# Reading a Binder Interface, One Mutation at a Time

Target, an (S)-ureidoglycine aminohydrolase cupin domain-containing protein from Mycobacteriales (possibly one domain of it): MTHIPAPAEMEPTPIVGATILSGEPKAAGSILYSTPDGRGTVGLFSCTPGKFRFTLEAEEFTHLLAGHIVIETDAGETIDATAGDTYILPAGQSMLIDIRETITDVYLSWSDA

Binder, an 86-residue minibinder, as it stands at the start: DDDDELQAIFFELLVAAFSVLEELYKEYKEEKEKPDDGDDVEDLKRRLKILLGQIEVVFDFAKEYGLEVDEKFIDFFRSVKEEVQQ

The two are predicted to dock like this:
């Protein structure tokens, strides 16, 4: 059994491709598993409060472990999530991310290409 | 215990993934019974295939870390996969 690192032990990571709109969101992450072909990833992600616009390259299944996040997609969908909630984020679509309380989530990323 | 934390996170991920699979599969079956040409059916099938792939990654993760997967999850996964792939 492998220990899952605490959020403070995650590596700080830039929010690549994000446009910061307010606050100073600071992200961190840890990759727990990647498939040998590189198509699938299981990871942990944490981010402090802030608002930014972001687009994913791959569809992401996210299960929130802690915090409060609000997401609006350009397609008009709204997600308002706290610990225990699950949501799927589309690839290729710009999203408005509003982190209200520091989040920690476990995510699945999958590339069908 | 550190092992308890990994197992708890994994279990939450597994349950969350299968809750979504169950709901999406239910939608697929309901749309499939409608008499229409199935643009909605094909979209749901595409989404099911993606989620099934994501769940395969969860199974691989469990194997890598020696985590238990209850047989009920495996049985349901196989049932959905079999129907979606004809």
């Amino acid at each position: 059994m492998t220990h899952i690192p605490a959020p403070a032990e995650m590596e700080p990571t830039p929010i690549v491709g994000a446009t910061i709109l307010s606050g100073e969101p600071k992200a961190a992450g840890s990759i727990l598993y990647s498939t040998p072909d590189g198509r699938g990833t299981v990871g942990l992600f944490s981010c402090t409060p802030g608002k930014f616009r972001f687009t994913l390259e791959a569809e992401e299944f996210t299960h929130l472990l802690a915090g409060h996040i609000v997401i609006e997609t350009d397609a008009g969908e709204t997600i308002d999530a706290t610990a225990g909630d699950t949501y799927i984020l589309p690839a290729g679509q710009s999203m408005l991310i509003d982190i209200r309380e520091t989040i920690t989530d476990v995510y699945l990323s999958w590339s069908d290409a | 215990d550190d092992d308890d934390e990994l197992q708890a996170i994994f279990f939450e991920l597994l349950v969350a993934a299968f809750s979504v699979l169950e709901e999406l599969y239910k939608e697929y079956k309901e749309e499939k019974e409608k008499p229409d040409d199935g643009d909605d059916v094909e979209d749901l099938k595409r989404r099911l295939k993606i989620l099934l792939g994501q769940i395969e990654v969860v199974f691989d993760f469990a194997k890598e870390y020696g985590l238990e997967v209850d047989e009920k999850f495996i049985d349901f996964f196989r049932s959905v996969k079999e129907e979606v792939q004809q």

The site is a largely nonpolar face built from the target's strands. L32, V42, L44, F61, L65, I88, V106 and L108 supply greasy surface, Y33 and W110 add aromatic rings, and E59, H63 and T86 bring polarity. Loop residues P7 and T35 lie at its margins.

Two binder helices cover this face. From helix 1, L6, I9, L13, A16, A17 and V20 make contact, and E12 hydrogen-bonds to target H63. From helix 2 come I50, L51, Q54, V57, V58, D60, F61 and E64, while the side chain of Y65 hydrogen-bonds to the backbone of target L32. Both proteins have an F61, so watch which one is meant.

Nobody has made or tested any of these binders; structures and binding effects alike are computed. Each step starts from the reference, the best design so far, and a mutation joins the reference only if the prediction improves.

## Step 1: L6E and Q54S

Following L6E and Q54S, the complex with the target is predicted to be far less stable, so the reference stays as it is. In the reference, binder L6 touches target T2 and I4, and Q54 lies against target W110. With both mutations the model no longer settles on a reliable placement, so the new contacts cannot be read. Plausibly, a charge at 6 and a shortened side chain at 54 both cost nonpolar contact, but the pair is not separated.

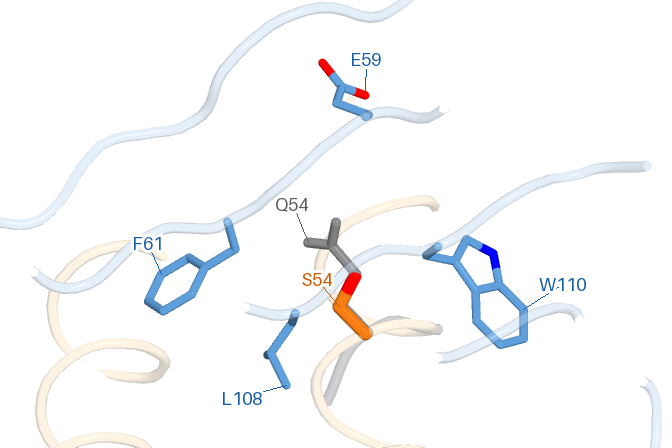
Close-up of Q54S with target E59, F61, L108 and W110; the old side chain is gray, the new one orange and the target's residues blue. Dashes in these pictures mark polar contacts in a single prediction; the description keeps to bonds found in a majority of the models.

## Step 2: I50T and Q54M

In this binder, I50T and Q54M together are predicted to boost binding, and both enter the reference. I50 rests against target E59 and W110; T50 only grazes them. M54 reaches much further than Q54, covering target E59, F61, L108 and W110. The likely reason is that a long, nonpolar side chain suits this greasy patch, though I50T is not tested alone.

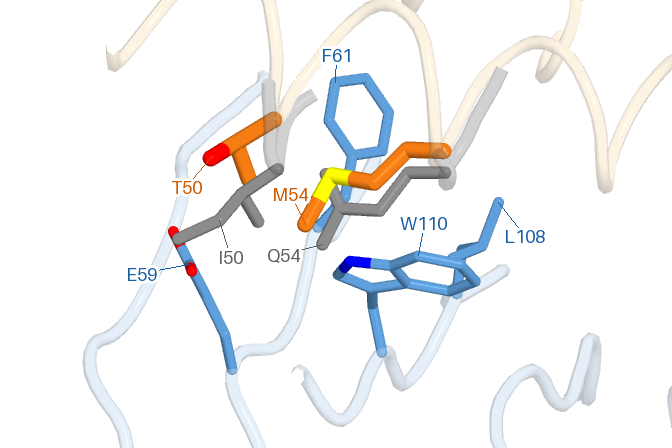
Close-up of Q54M and I50T with target E59, F61, L108 and W110.

## Step 3: T50Y

Tagged T50Y, the binder is now predicted to bind the target less readily, and T50 stays. The small threonine has only a light touch on target E59 and W110. Tyrosine makes fuller contact with E59 and adds D112, so the loss is not one of contact count. Perhaps a bulky aromatic ring gains little beside two acidic residues.

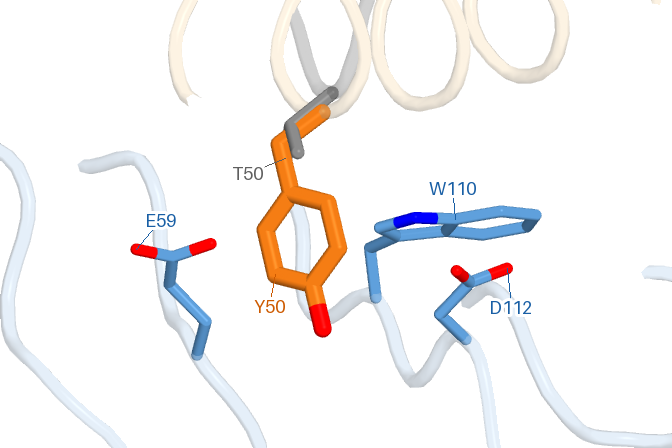
Close-up of T50Y with target E59, W110 and D112.

## Step 4: V20F and L51M

As a variant of the reference, the V20F and L51M double mutant is predicted to be a weaker binder of the target; neither mutation is kept. V20 sits against target F61 and T86, and F20 trades T86 for I88. At 51, leucine and methionine both meet target F61. The larger ring may fit poorly where valine sits, but the contacts do not settle which mutation is to blame.

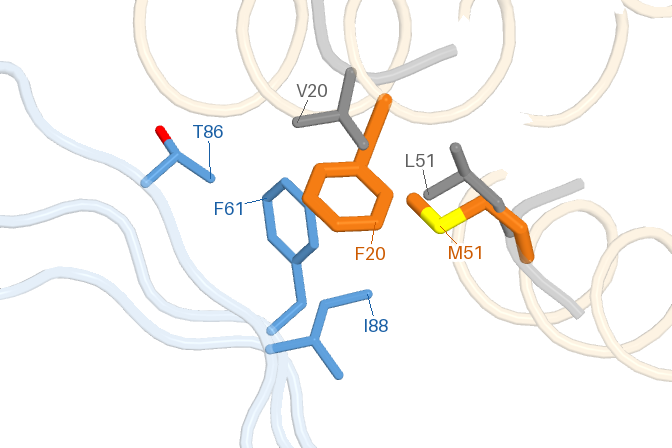
Close-up of V20F and L51M with target F61, T86 and I88.

## Step 5: L6I and L51I

Substitution set L6I and L51I: standing against the reference, it is predicted to match it, and the reference is unchanged. L6 now leans on target P7, whereas I6 has just a faint contact with L32. I51 keeps the contact of L51 with target F61. Both swaps preserve nonpolar character and approximate size, which may be why little changes.

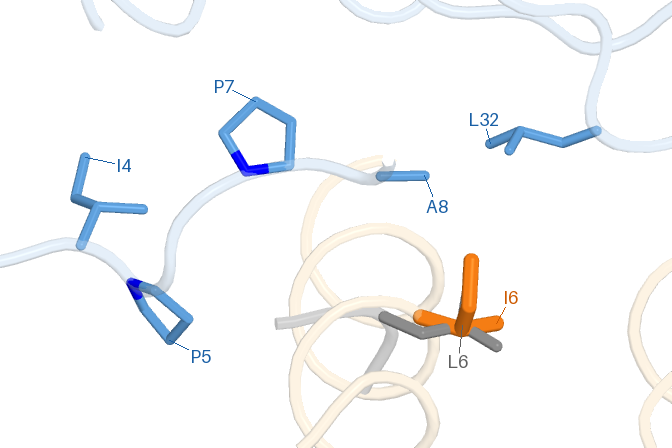
Close-up of L6I with target I4, P5, P7, A8 and L32.

## Step 6: L13I and A17D

With L13I and A17D in place, predicted binding falls sharply, and both are dropped. L13 spans target F61 and V106; I13 keeps only V106. At 17, alanine and aspartate both touch target F61, but aspartate brings a negative charge to an aromatic, nonpolar surface with no partner to balance it. That mismatch is a likely contributor, although the two mutations are not tested apart.

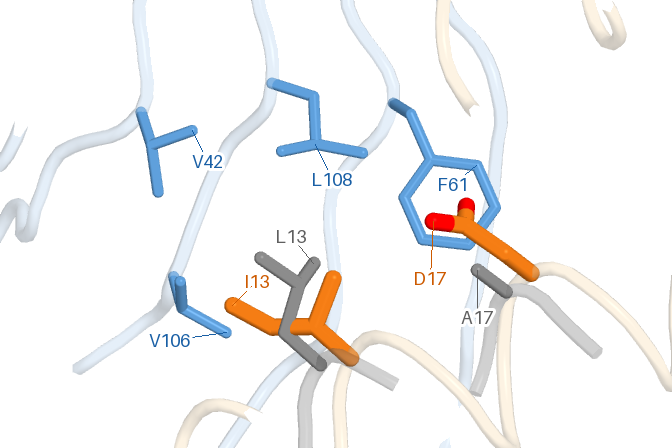
Close-up of L13I and A17D with target V42, F61, V106 and L108.

## Step 7: F61M

Following F61M, the complex with the target is predicted to be more stable, and M61 joins the reference. Binder F61 lies across target L32, Y33 and V42, and M61 covers the same three. Nearby, Y65 gains contact with target Y33. Since the direct contacts are unchanged, they do not explain the gain; methionine's flexibility may let it fit this surface better than a rigid ring.

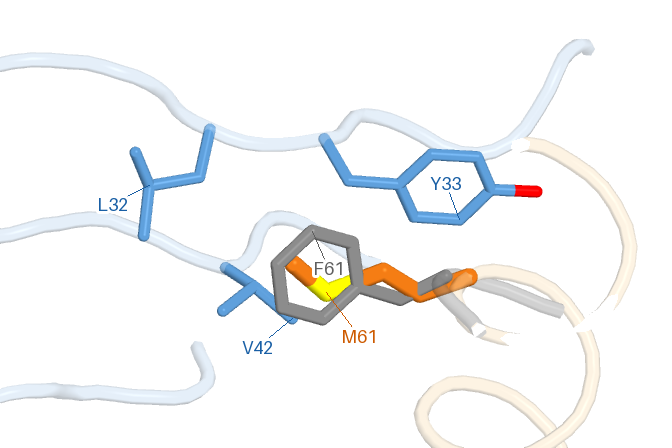
Close-up of F61M with target L32, Y33 and V42.

## Step 8: D60E

In this binder, D60E is predicted not to alter binding, so D60 remains. Aspartate touches target Y33; glutamate, one carbon longer, touches it too and adds a hydrogen bond. The charge is the same in both, and the extra bond appears to bring no net benefit here.

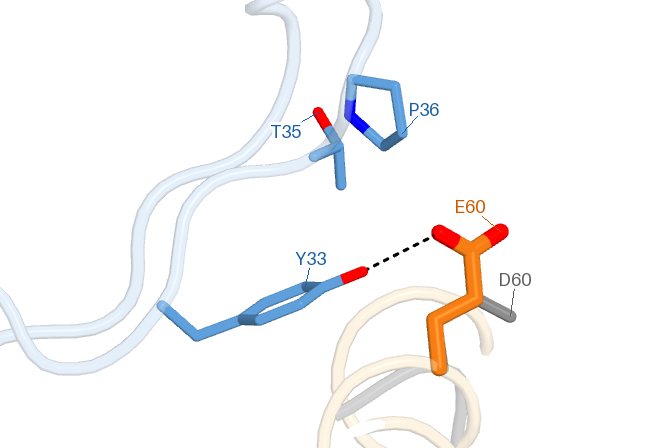
Close-up of D60E with target Y33, T35 and P36.

## Step 9: G53N and V58L

Tagged G53N and V58L, the binder is predicted to bind the target as before, and the reference holds. N53 turns glycine's slight contact with target W110 into a fuller one, and L58 does likewise with L108. Meanwhile, E12 loses target L65 and L13 loses V42. Gains on helix 2 may simply be offset by losses on helix 1.

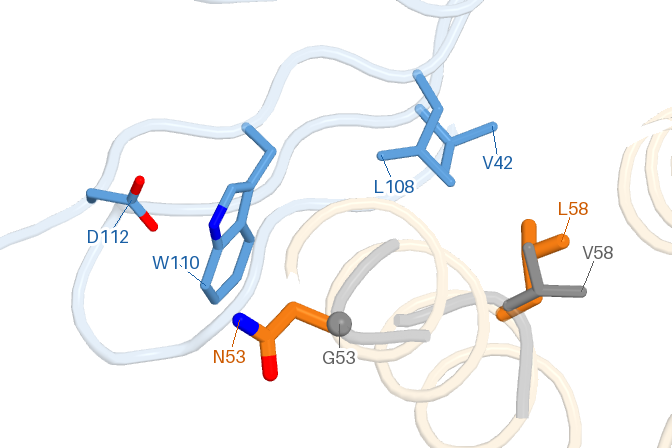
Close-up of G53N and V58L with target V42, L108, W110 and D112.

## Step 10: I55V and D60E

As a variant of the reference, the I55V and D60E double mutant is predicted to be an equally effective binder of the target; nothing is carried forward. Position 55 has no steady contact with the target before or after. E60 keeps the contact with target Y33, this time without the hydrogen bond seen in Step 8. A mild change away from the target, plus one that conserves charge, plausibly leaves binding alone.

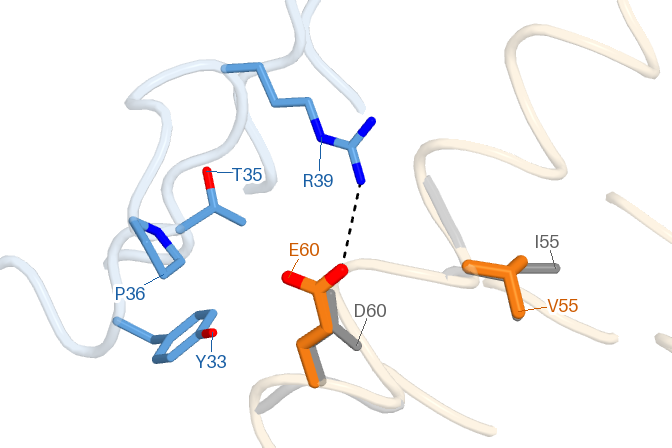
Close-up of D60E and I55V with target Y33, T35, P36 and R39.

## Step 11: D60H and M61F

Substitution set D60H and M61F: standing against the reference, it is predicted to underperform it, and D60 and M61 stay. H60 still meets target Y33, and F61 still meets target L32, Y33 and V42. The contacts therefore do not account for the loss. Putting phenylalanine back at 61 undoes the change of Step 7, which fits the direction of the result, but the share due to D60H is unknown.

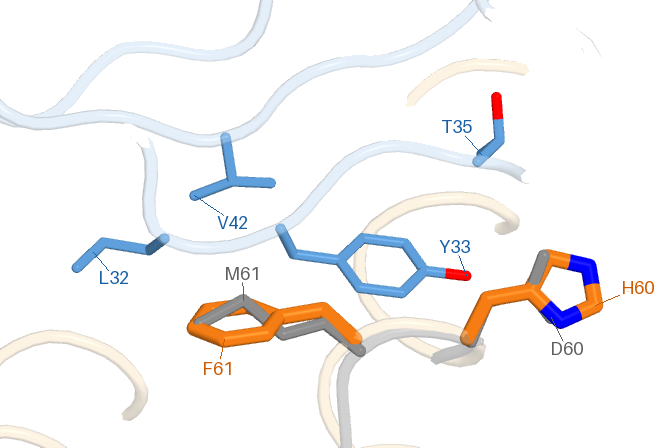
Close-up of M61F and D60H with target L32, Y33, T35 and V42.

## Step 12: M54R

With M54R in place, predicted binding falls, and M54 is retained. Methionine covers target E59, F61, L108 and W110. Arginine forms a salt bridge with E59 and keeps L108 and W110, but gives up F61; nearby, V57 loses target G40. The inference is that one charge pair does not repay the lost nonpolar contact.

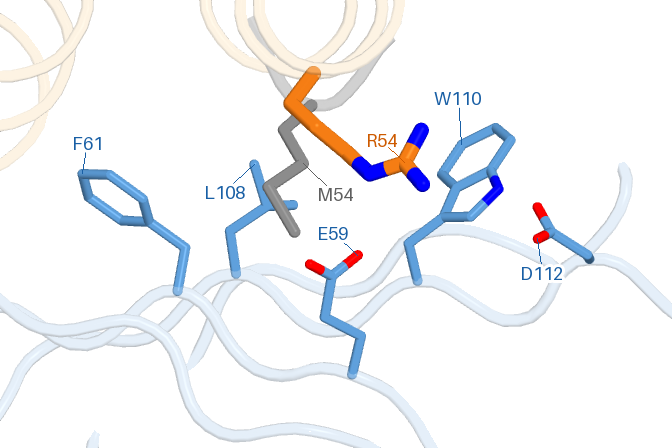
Close-up of M54R with target E59, F61, L108, W110 and D112.

## Step 13: G53N

Following G53N on its own, the complex with the target is predicted to be equally stable, and G53 stays. As in Step 9, asparagine makes fuller contact with target W110 than glycine does. Elsewhere, L6 loses target L32 and V57 loses L108. A polar side chain beside W110 seems to add little overall.

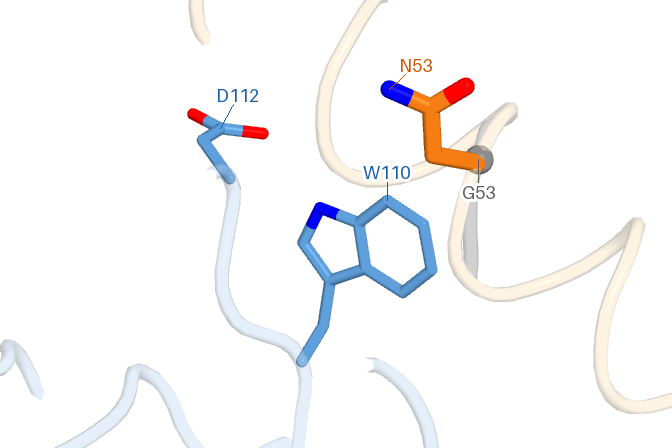
Close-up of G53N with target W110 and D112.

## Step 14: E5Q

In this binder, E5Q is predicted not to alter binding, and the reference is unchanged. Neither glutamate nor glutamine at 5 makes steady contact with the target. Removing a charge that has no partner across the interface would be expected to matter little.

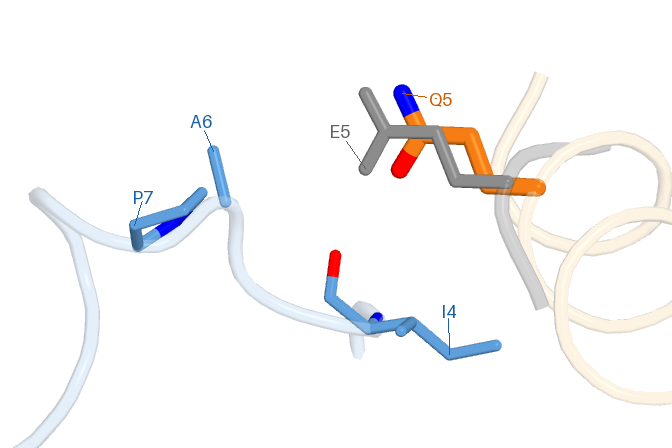
Close-up of E5Q with target I4, A6 and P7.

## Step 15: E64Q

Tagged E64Q, the binder is predicted to bind the target as before, and E64 stays. Both side chains touch target Y33 and are nearly the same size. The negative charge at 64 therefore seems to contribute little.

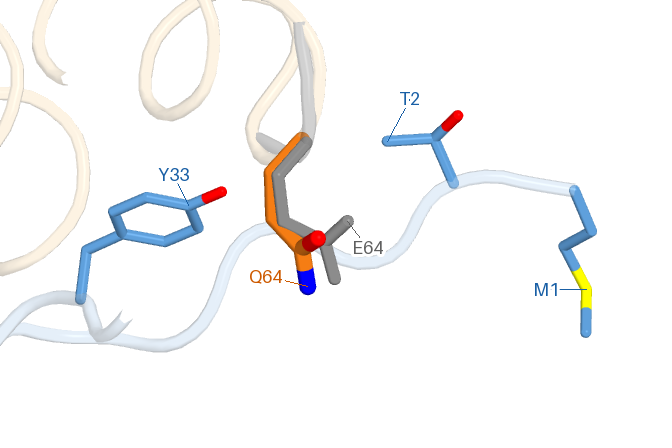
Close-up of E64Q with target M1, T2 and Y33.

## Step 16: V57L

As a variant of the reference, V57L is predicted to be a weaker binder of the target, and V57 is kept. Valine touches target Y33, T35, G40, L108 and W110. Leucine holds Y33 and G40 and picks up T41 and V42, but loses T35, L108 and W110. Both are nonpolar, so size and shape are the likelier issue: the bulkier chain appears to shift the contacts.

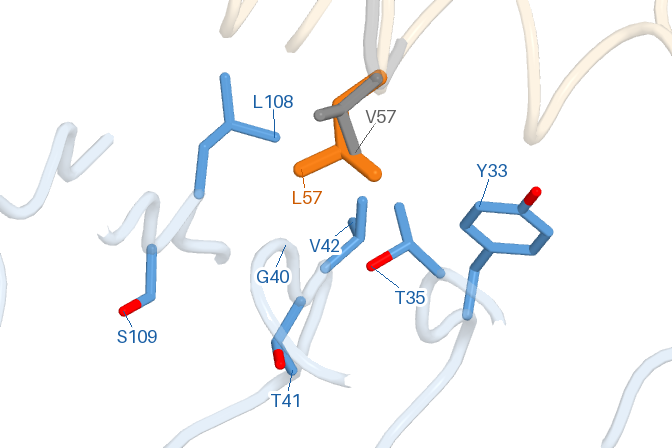
Close-up of V57L with target Y33, T35, G40, T41, V42, L108 and S109.

## Step 17: E31A

Substitution set E31A: standing against the reference, it is predicted to match it, and E31 stays. Position 31 makes no steady contact with the target in either form, so losing its charge has no evident route to affect the interface.

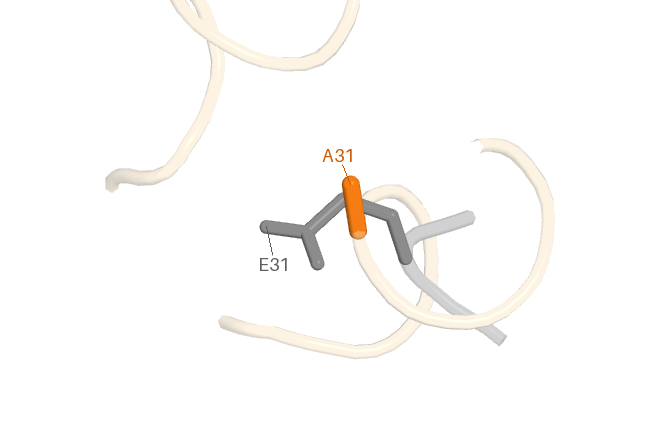
Close-up of E31A, where no target residue is close enough to be drawn.

## The final design

The best design is the reference from Step 7, which carries I50T, Q54M and F61M. It is predicted to be far better than the start, with a confidently modelled interface.

Final binder: DDDDELQAIFFELLVAAFSVLEELYKEYKEEKEKPDDGDDVEDLKRRLKTLLGMIEVVFDMAKEYGLEVDEKFIDFFRSVKEEVQQ

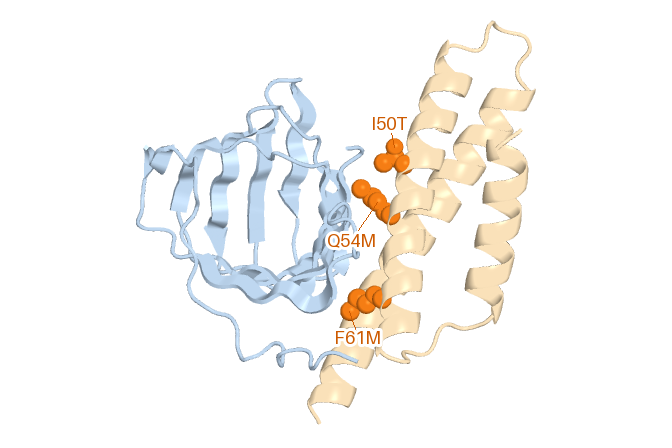
The whole final complex, target pale blue and binder pale orange, with the side chains that differ from the start as orange spheres.

## What this target wants from a binder

The predictions favor a nonpolar core with closely matched side chains. On helix 2, position 54 does best with a long, nonpolar methionine over target E59, F61, L108 and W110; arginine is worse despite its salt bridge. Position 61 favors methionine over phenylalanine against L32, Y33 and V42. Position 57 favors compact valine over leucine. Position 50 favors small threonine over tyrosine, while its comparison with isoleucine remains tied to Q54M.

On helix 1, L13, A17 and V20 line target F61. Keeping them is the cautious choice, since the sets that change them do worse, though no single mutation there is isolated. E12, hydrogen-bonded to target H63, and Y65, bonded to the backbone of L32, are never varied, so their importance is untested.

Other positions are forgiving. Beside target Y33, position 60 accepts aspartate or glutamate, and 64 accepts glutamate or glutamine. G53N is neutral, as are the changes tried at 5 and 31, away from steady contact.

What to avoid, on these predictions, is trading nonpolar coverage for charge at 54, or adding bulk at 50 and 57. Burying a charge at 6 or 17 is also suspect, though only paired mutations point that way. More contacts alone do not guarantee a better binder.